# Minibinder variants against a halobacterial PadR protein

The target is the transcription regulator PadR N-terminal domain-containing protein from Halobacteria.

Target sequence: MAKWLQSGRRRDMCVLLAAAEDGELSGQRLKTRLERRYDTRIEPQSFYGALDALESAGFVVHREDGIADKYSLTEAGEQRLRNQFEWMREALSEES

Starting binder: PSHRERAAAFRAEVREGHEENQRRLAEAERTGLASEEFVAAIKEFLDITQEFLDAYDEAQREQ

Co-folded model of the target and the binder:
């Protein structure tokens, strides 16, 4: 079992940040998109707790921009997401 | 490369892998020759990559 499967919400948050046109989203926009993806509400404490965990691990950076906040993937976050995809693909391809 | 170029390239890689494993799953289910563990792994890959593709496509529509 791949350990990254245990952090599906955190992975999805990173995917949304990677997919954003400018590579960043406000916390509110990220939360809204994540809730739309799951078709359910996410408690703010749970959501921001997950963001704090990503930031503490060095995968996400938070930047205050006046009234709005901005979150983006760090280089490490982008690389970890890419590495997880490659690892999973290689695990399914024994001939590679 | 710009962020947009990197994101588009990565999305294309994820889509290619997704489609490849859709075909592998269909063949595995048709023939019955693959192990249950391998089939489950393919299904997990498809679930995760589908979530990525859906998120990317939704982000593009919202911009």
């Amino acid at each position: 079992m791949a350990k990254w499967l245990q952090s599906g919400r955190r992975r999805d948050m990173c995917v949304l940040l990677a997919a954003a046109e400018d590579g960043e989203l406000s916390g509110q926009r990220l939360k809204t998109r994540l809730e739309r993806r799951y078709d359910t509400r996410i408690e703010p404490q749970s959501f921001y707790g997950a963001l704090d965990a990503l930031e503490s691990a060095g995968f996400v950076v938070h930047r205050e921009d006046g009234i709005a906040d901005k979150y983006s993937l760090t280089e490490a976050g982008e690389q970890r997401l890419r590495n997880q995809f490659e690892w999973m693909r290689e695990a399914l391809s024994e001939e590679s | 490369p710009s962020h947009r170029e990197r994101a588009a390239a990565f999305r294309a890689e994820v889509r290619e892998g997704h489609e490849e494993n859709q075909r592998r799953l269909a063949e595995a289910e048709r023939t019955g020759l693959a192990s249950e563990e391998f089939v489950a792994a393919i299904k997990e890959f498809l679930d995760i990559t589908q979530e990525f593709l859906d998120a990317y496509d939704e982000a593009q529509r919202e911009q």

Every structure and outcome here comes from prediction, and nothing has been measured.

## p.Arg6Tyr/p.Ala7Ile/p.Gln60Ile

The variant p.Arg6Tyr/p.Ala7Ile/p.Gln60Ile scores far below the starting binder, which remains the working design. Originally, binder Arg6 forms a salt bridge with target Glu78, binder Ala7 grazes target Ala18, and binder Gln60 has no consistent partner. The variant cannot be placed reliably on the target. Losing the charge pair or crowding position 7 could be responsible, but the effects cannot be separated.

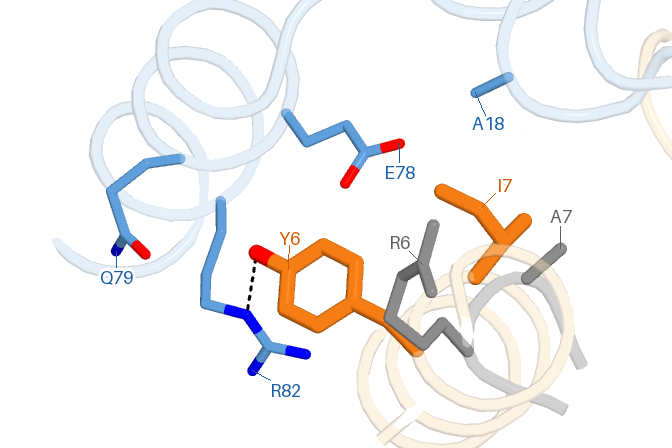
The mutations p.Arg6Tyr/p.Ala7Ile with target Ala18, Glu78, Gln79 and Arg82, showing old side chains in gray, new ones in orange and target residues in blue. In every panel, a dashed line is a polar contact in that particular model; only those that persist from model to model count as bonds in the text.

## p.Phe38Met

With p.Phe38Met, the binder scores about level with the working design, so Phe38 stays. In the binder's second helix, the ring rests against target Leu92. Methionine lies against target Glu95 instead, while binder Arg24 picks up the leucine, which may even out the exchange.

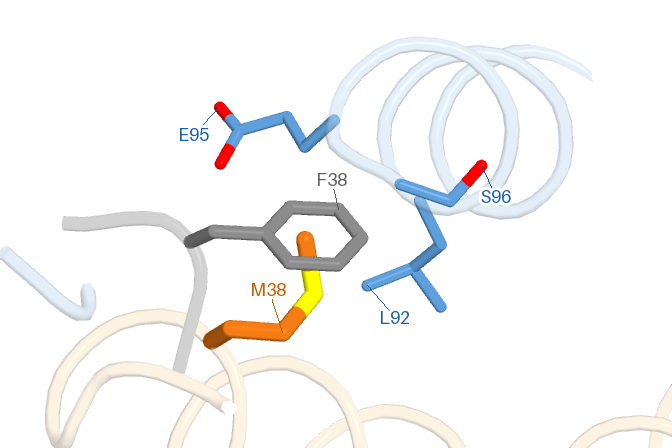
Binder p.Phe38Met beside target Leu92, Glu95 and Ser96.

## p.Ala55Gly

The mutation p.Ala55Gly scores far below the working design and is dropped. Binder Ala55 only brushes target Leu16 and Ala19, yet without its methyl group the prediction finds no dependable binding arrangement. Such light contacts hardly explain the loss. Glycine makes a backbone more flexible, so it may destabilize the second helix.

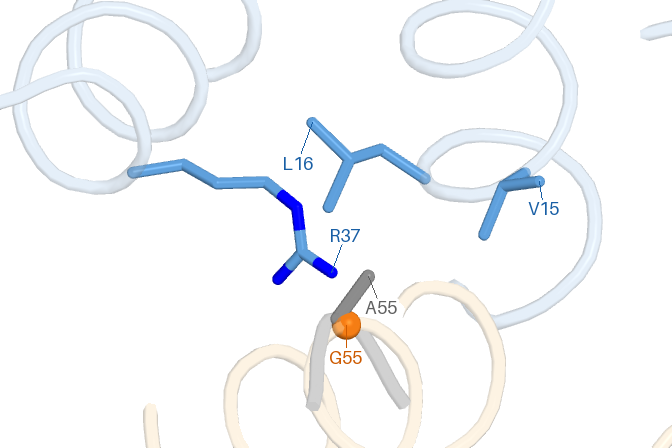
Binder p.Ala55Gly with target Val15, Leu16 and Arg37.

## p.His3Tyr/p.Phe45Gln/p.Glu51Gln

Together, p.His3Tyr/p.Phe45Gln/p.Glu51Gln score below the working design, and none is kept. Beforehand, binder His3 touches target Asp22 and Gly23, hydrogen bonding to the latter's backbone, and binder Glu51 leans on target Arg37. Binder Phe45 nestles among target Phe85, Met88, Arg89 and Leu92.

The new complex is too uncertain to read. Putting a polar amide into the largely hydrophobic site at position 45 is a plausible cost, though no variant tests it alone.

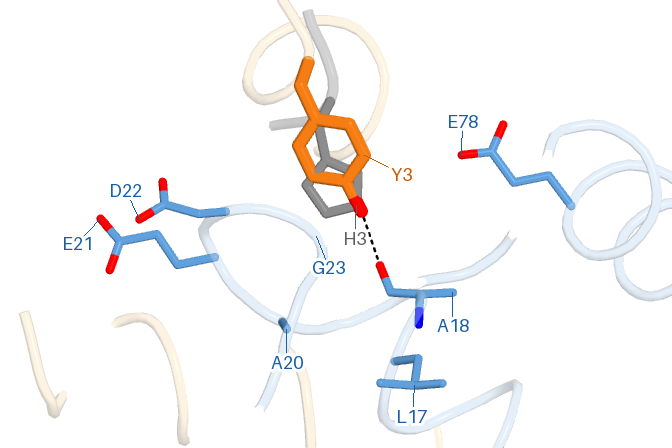
Binder p.His3Tyr near target Ala18, Asp22 and Gly23.

## p.Glu51Tyr

The variant p.Glu51Tyr scores above the working design and takes its place. Where glutamate on the second helix meets only target Arg37, tyrosine also reaches target Asp12, Val15 and Leu16. The ring probably helps by covering nonpolar surface, and removing a negative charge near that aspartate may contribute.

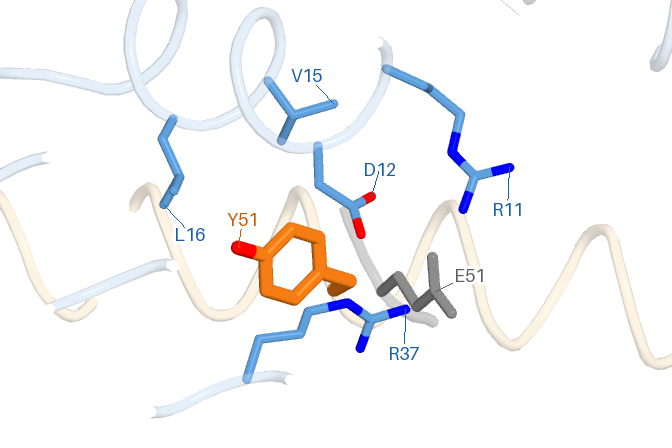
Binder p.Glu51Tyr with target Asp12, Val15, Leu16 and Arg37.

## p.Arg11Phe

Adding p.Arg11Phe gives a binder that scores above the working design, and it is carried forward. Arginine at this first-helix position has no lasting contact, whereas phenylalanine settles against target Val15, Ala18 and Ala19. These small nonpolar residues likely suit a ring better than a charged group.

Elsewhere, binder Arg24 gains a hydrogen bond to the backbone of target Leu92, and binder Phe52 reaches target Arg11 and Leu81. Binder Glu16 loses a salt bridge to target Arg89, and binder Tyr51 slips off target Leu16.

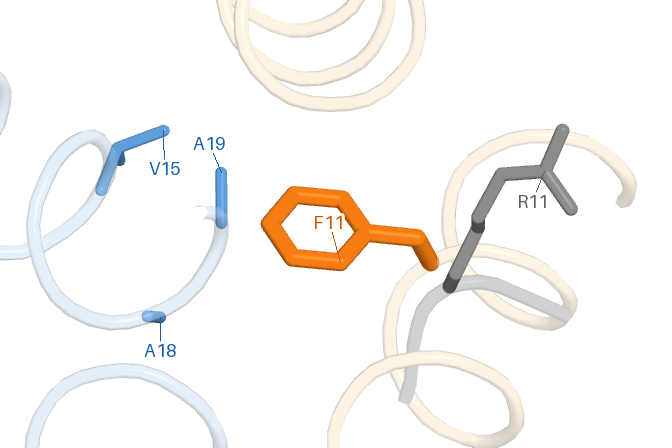
Binder p.Arg11Phe beside target Val15, Ala18 and Ala19.

## p.Tyr51Phe

Next, p.Tyr51Phe scores above the working design and is adopted. Removing the hydroxyl gives up a hydrogen bond to the backbone of target Asp12, but the ring stays against target Asp12, Val15 and Arg37 and regains Leu16. This suggests that nonpolar fit matters more here than the hydrogen bond.

Binder Ile48 also picks up target Leu5, while binder Asp54 loses its salt bridge with target Arg37 and binder Ala59 leaves target Ala19.

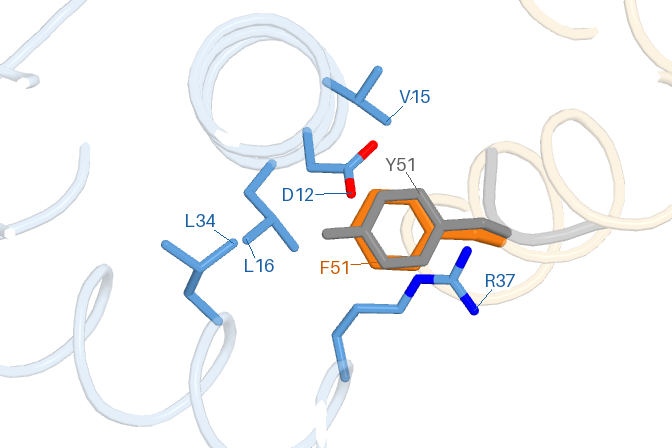
Binder p.Tyr51Phe among target Asp12, Val15, Leu16, Leu34 and Arg37.

## p.His3Arg/p.Arg24Ile/p.Phe52Met

The combination p.His3Arg/p.Arg24Ile/p.Phe52Met scores above the working design, and all three mutations are kept. By now, binder His3 hydrogen bonds to the backbone of target Ala18, Ala20 and Gly23, whereas arginine simply rests against that glycine. Binder Ile24 gives up the hydrogen bond to target Leu92. Binder Met52 retains target Val15 but loses target Arg11 and Leu81.

Elsewhere, binder Phe38 and Ala59 gain target Ser96 and Ala20, respectively, while binder Phe11 and Ile48 lose target Val15 and Leu5. The contacts do not explain the improvement, and no single mutation can take the credit.

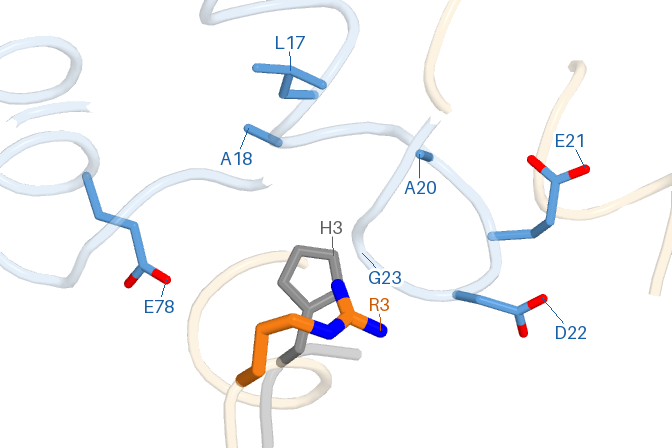
Binder p.His3Arg near target Ala18, Ala20, Asp22 and Gly23.

## p.Phe38His

The variant p.Phe38His scores on a par with the working design and is set aside. Phenylalanine now lies against target Glu95 and Ser96, while histidine meets target Leu92 and Glu95. This site at the end of the target chain seems to tolerate a more polar ring.

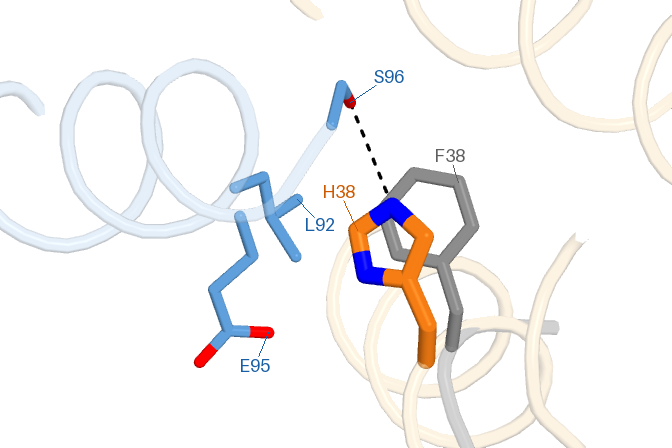
Binder p.Phe38His with target Leu92, Glu95 and Ser96.

## p.Ile42Val

Shortened by p.Ile42Val, the binder scores about the same, and the working design keeps isoleucine. Both side chains only skim target Leu92 from the second helix, so the extra carbon probably adds little to the interface.

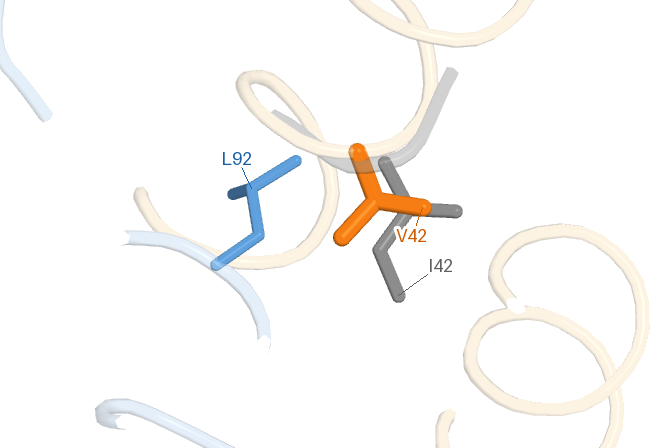
Binder p.Ile42Val beside target Leu92.

## p.Glu16Tyr

The mutation p.Glu16Tyr scores roughly even with the working design and is not retained. Glutamate on the first helix makes marginal contact with target Arg89, and tyrosine finds no stable partner. The salt bridge between binder Glu20 and target Arg89 also disappears, suggesting that this pair is dispensable.

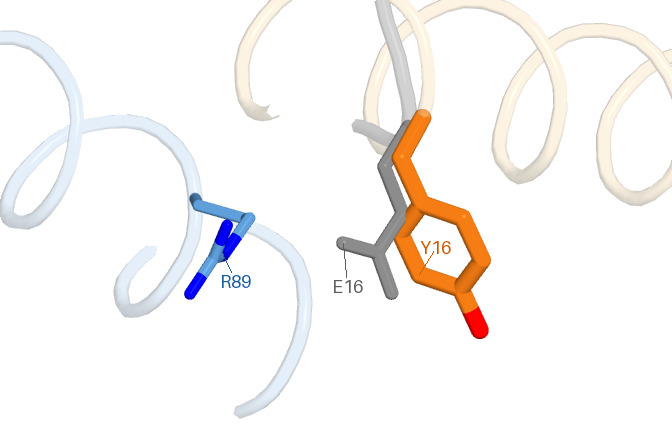
Binder p.Glu16Tyr near target Arg89.

## p.Arg6Gly/p.Phe10Ile/p.Phe51Asp

With p.Arg6Gly/p.Phe10Ile/p.Phe51Asp, the binder scores far below the working design and is discarded. Before the change, binder Arg6 pairs with target Glu75 and Glu78, binder Phe10 sits against target Leu81, Arg82 and Phe85, and binder Phe51 covers the patch around target Val15.

No trustworthy complex emerges afterward. Aspartate would bring a negative charge close to target Asp12, glycine cannot form the salt bridges, and isoleucine reshapes a hydrophobic contact. Any of these could contribute.

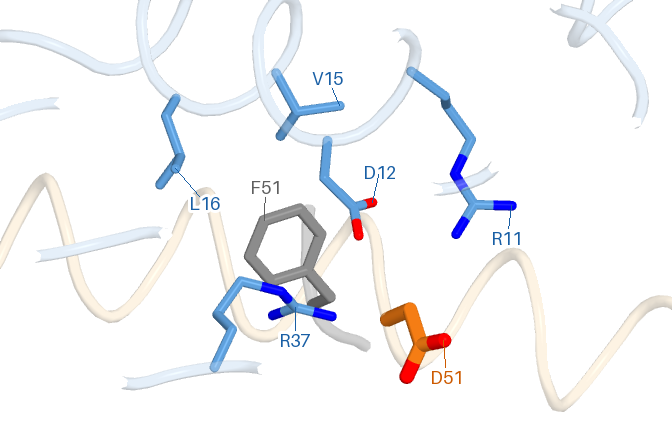
Binder p.Phe51Asp with target Asp12, Val15, Leu16 and Arg37.

## p.Glu44Trp/p.Phe51Gln/p.Glu58Trp

The variant p.Glu44Trp/p.Phe51Gln/p.Glu58Trp scores far below the working design, which stands. Binder Glu44 scarcely reaches target Trp4, whereas tryptophan hydrogen bonds to its backbone and spreads across target Trp4, Leu5, Trp87 and Met88. At binder position 58, a salt bridge to target Arg36 gives way to packing against target Arg33 and Arg36.

Binder Gln51, however, holds only target Arg37, with a hydrogen bond, and binder Glu20 and Asp47 lose their salt bridges. The tryptophans' new contacts apparently cannot offset what is lost.

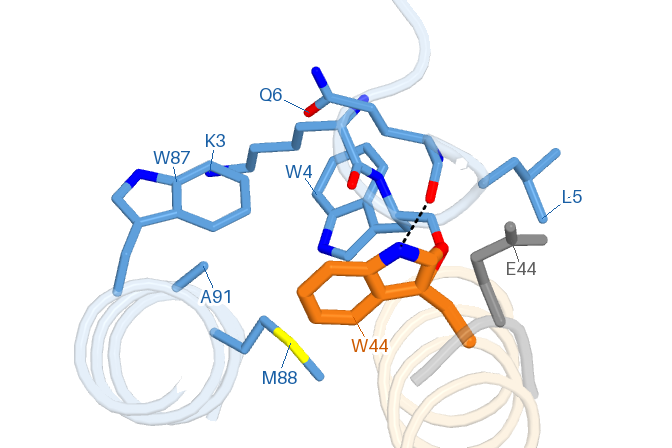
Binder p.Glu44Trp among target Trp4, Leu5, Trp87 and Met88.

## p.Glu44Asp

On its own, p.Glu44Asp scores about level with the working design and is left out. The shorter acid loses a faint contact with target Trp4 and finds no steady replacement, implying that the contact contributes little.

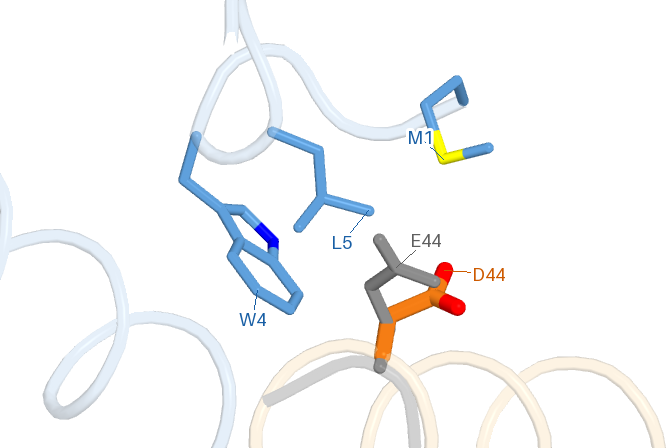
Binder p.Glu44Asp near target Met1, Trp4 and Leu5.

## p.Phe51Gln

The single mutation p.Phe51Gln scores far below the working design, so phenylalanine stays. The ring covers target Asp12, Val15, Leu16 and Arg37, while glutamine merely brushes the two charged residues. Binder Asp47 also loses its salt bridge to target Arg37, although binder Arg3 gains one to target Glu78.

Uncovering the valine and leucine is the likely cost. This mutation alone causes a large drop, so it could account for the result with the two tryptophans, whose own effects remain unknown.

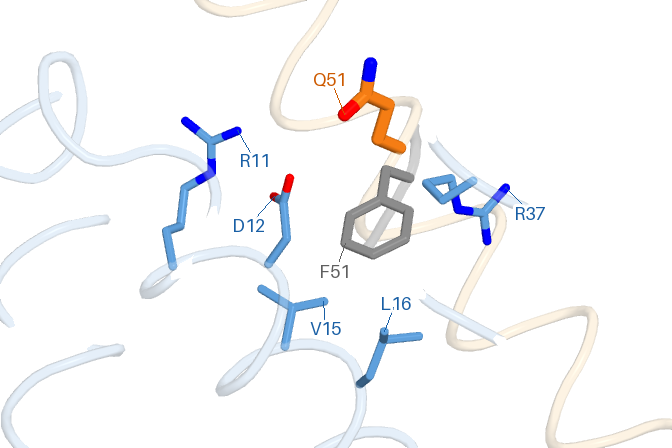
Binder p.Phe51Gln with target Asp12, Val15, Leu16 and Arg37.

## p.Arg4Lys

A binder carrying p.Arg4Lys scores much like the working design, which keeps arginine. Near the start of the first helix, binder Arg4 just reaches target Glu21, and lysine has no persistent contact. The swap preserves the charge, and there seems to be little interaction to lose.

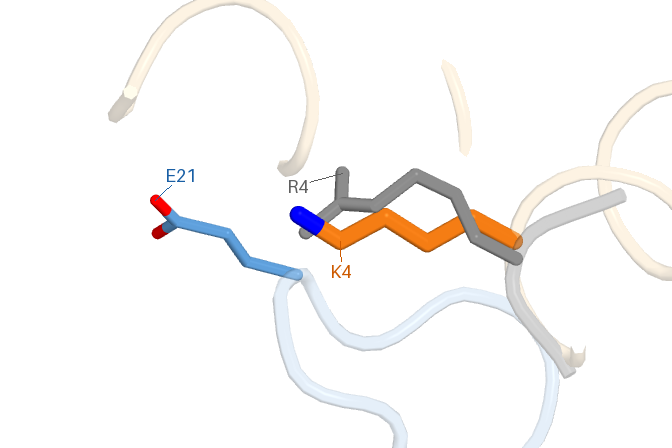
Binder p.Arg4Lys beside target Glu21.

## p.Phe10Met

The variant p.Phe10Met scores about even with the working design and is not taken up. Methionine preserves the ring's contacts with target Leu81 and Arg82 but misses target Phe85. A flexible hydrophobic side chain appears adequate, perhaps because other binder residues also cover that target ring.

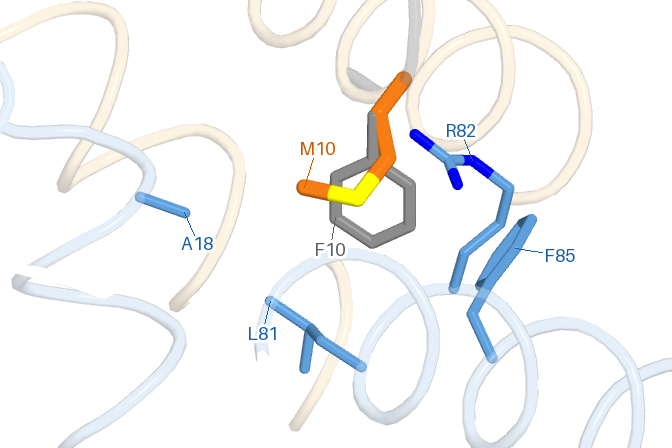
Binder p.Phe10Met with target Ala18, Leu81, Arg82 and Phe85.

## p.Glu44Ala

With p.Glu44Ala, the binder scores about the same, leaving the working design unchanged. Alanine exchanges a glancing contact with target Trp4 for packing against target Leu5. Since glutamate, aspartate and alanine fare alike, this position seems not to need a charge.

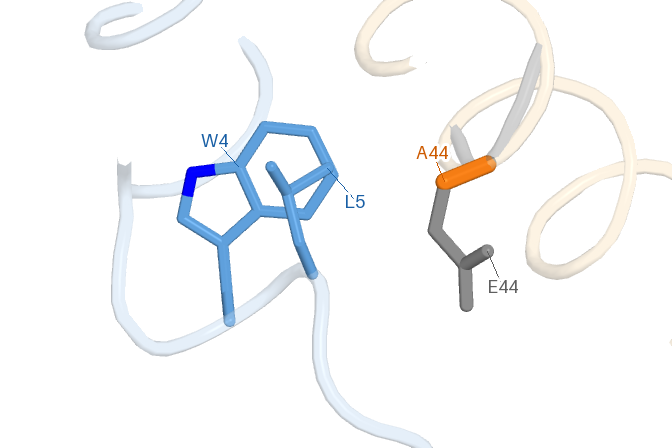
Binder p.Glu44Ala near target Trp4 and Leu5.

## p.His3Arg/p.Arg11Phe/p.Arg24Ile/p.Glu51Phe/p.Phe52Met

The best design overall carries these five mutations. It scores far above the starting binder, and its interface is predicted with confidence.

Final binder: PSRRERAAAFFAEVREGHEENQRILAEAERTGLASEEFVAAIKEFLDITQFMLDAYDEAQREQ

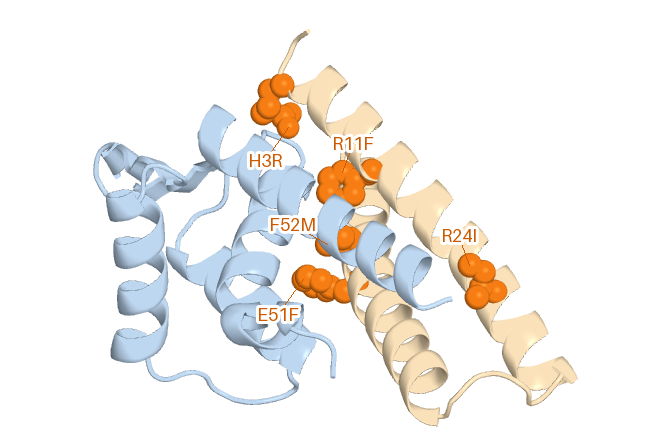
The whole final complex, with the target in pale blue, the binder in pale orange and side chains that differ from the start as orange spheres.

## What this target wants from a binder

The predictions most clearly favor aromatic rings over the target helix bearing Val15, Leu16, Ala18 and Ala19. At binder position 51, phenylalanine scores above tyrosine, which scores above glutamate. At binder position 11, phenylalanine is preferred to arginine. Binder Arg3, Ile24 and Met52 are supported only as a set.

A second hydrophobic patch, around target Leu81, Phe85, Met88 and Leu92, holds binder Phe10, Val14, Phe45, Ile48 and Thr49 in the modelled complex. Only position 10 is varied alone, and methionine serves about as well there. Salt bridges flank these patches, including binder Arg6 with target Glu75 and Glu78 and binder Glu58 with target Arg36, though their individual value is untested. Binder positions 4, 16, 38, 42 and 44 accept the single substitutions tried without a clear gain.

The predictions argue against glycine in place of binder Ala55 and against small polar or acidic side chains at position 51. They also caution against judging a design by added contacts alone: keeping a ring over target Val15 and Leu16 appears to matter more for predicted binding than adding bulk elsewhere.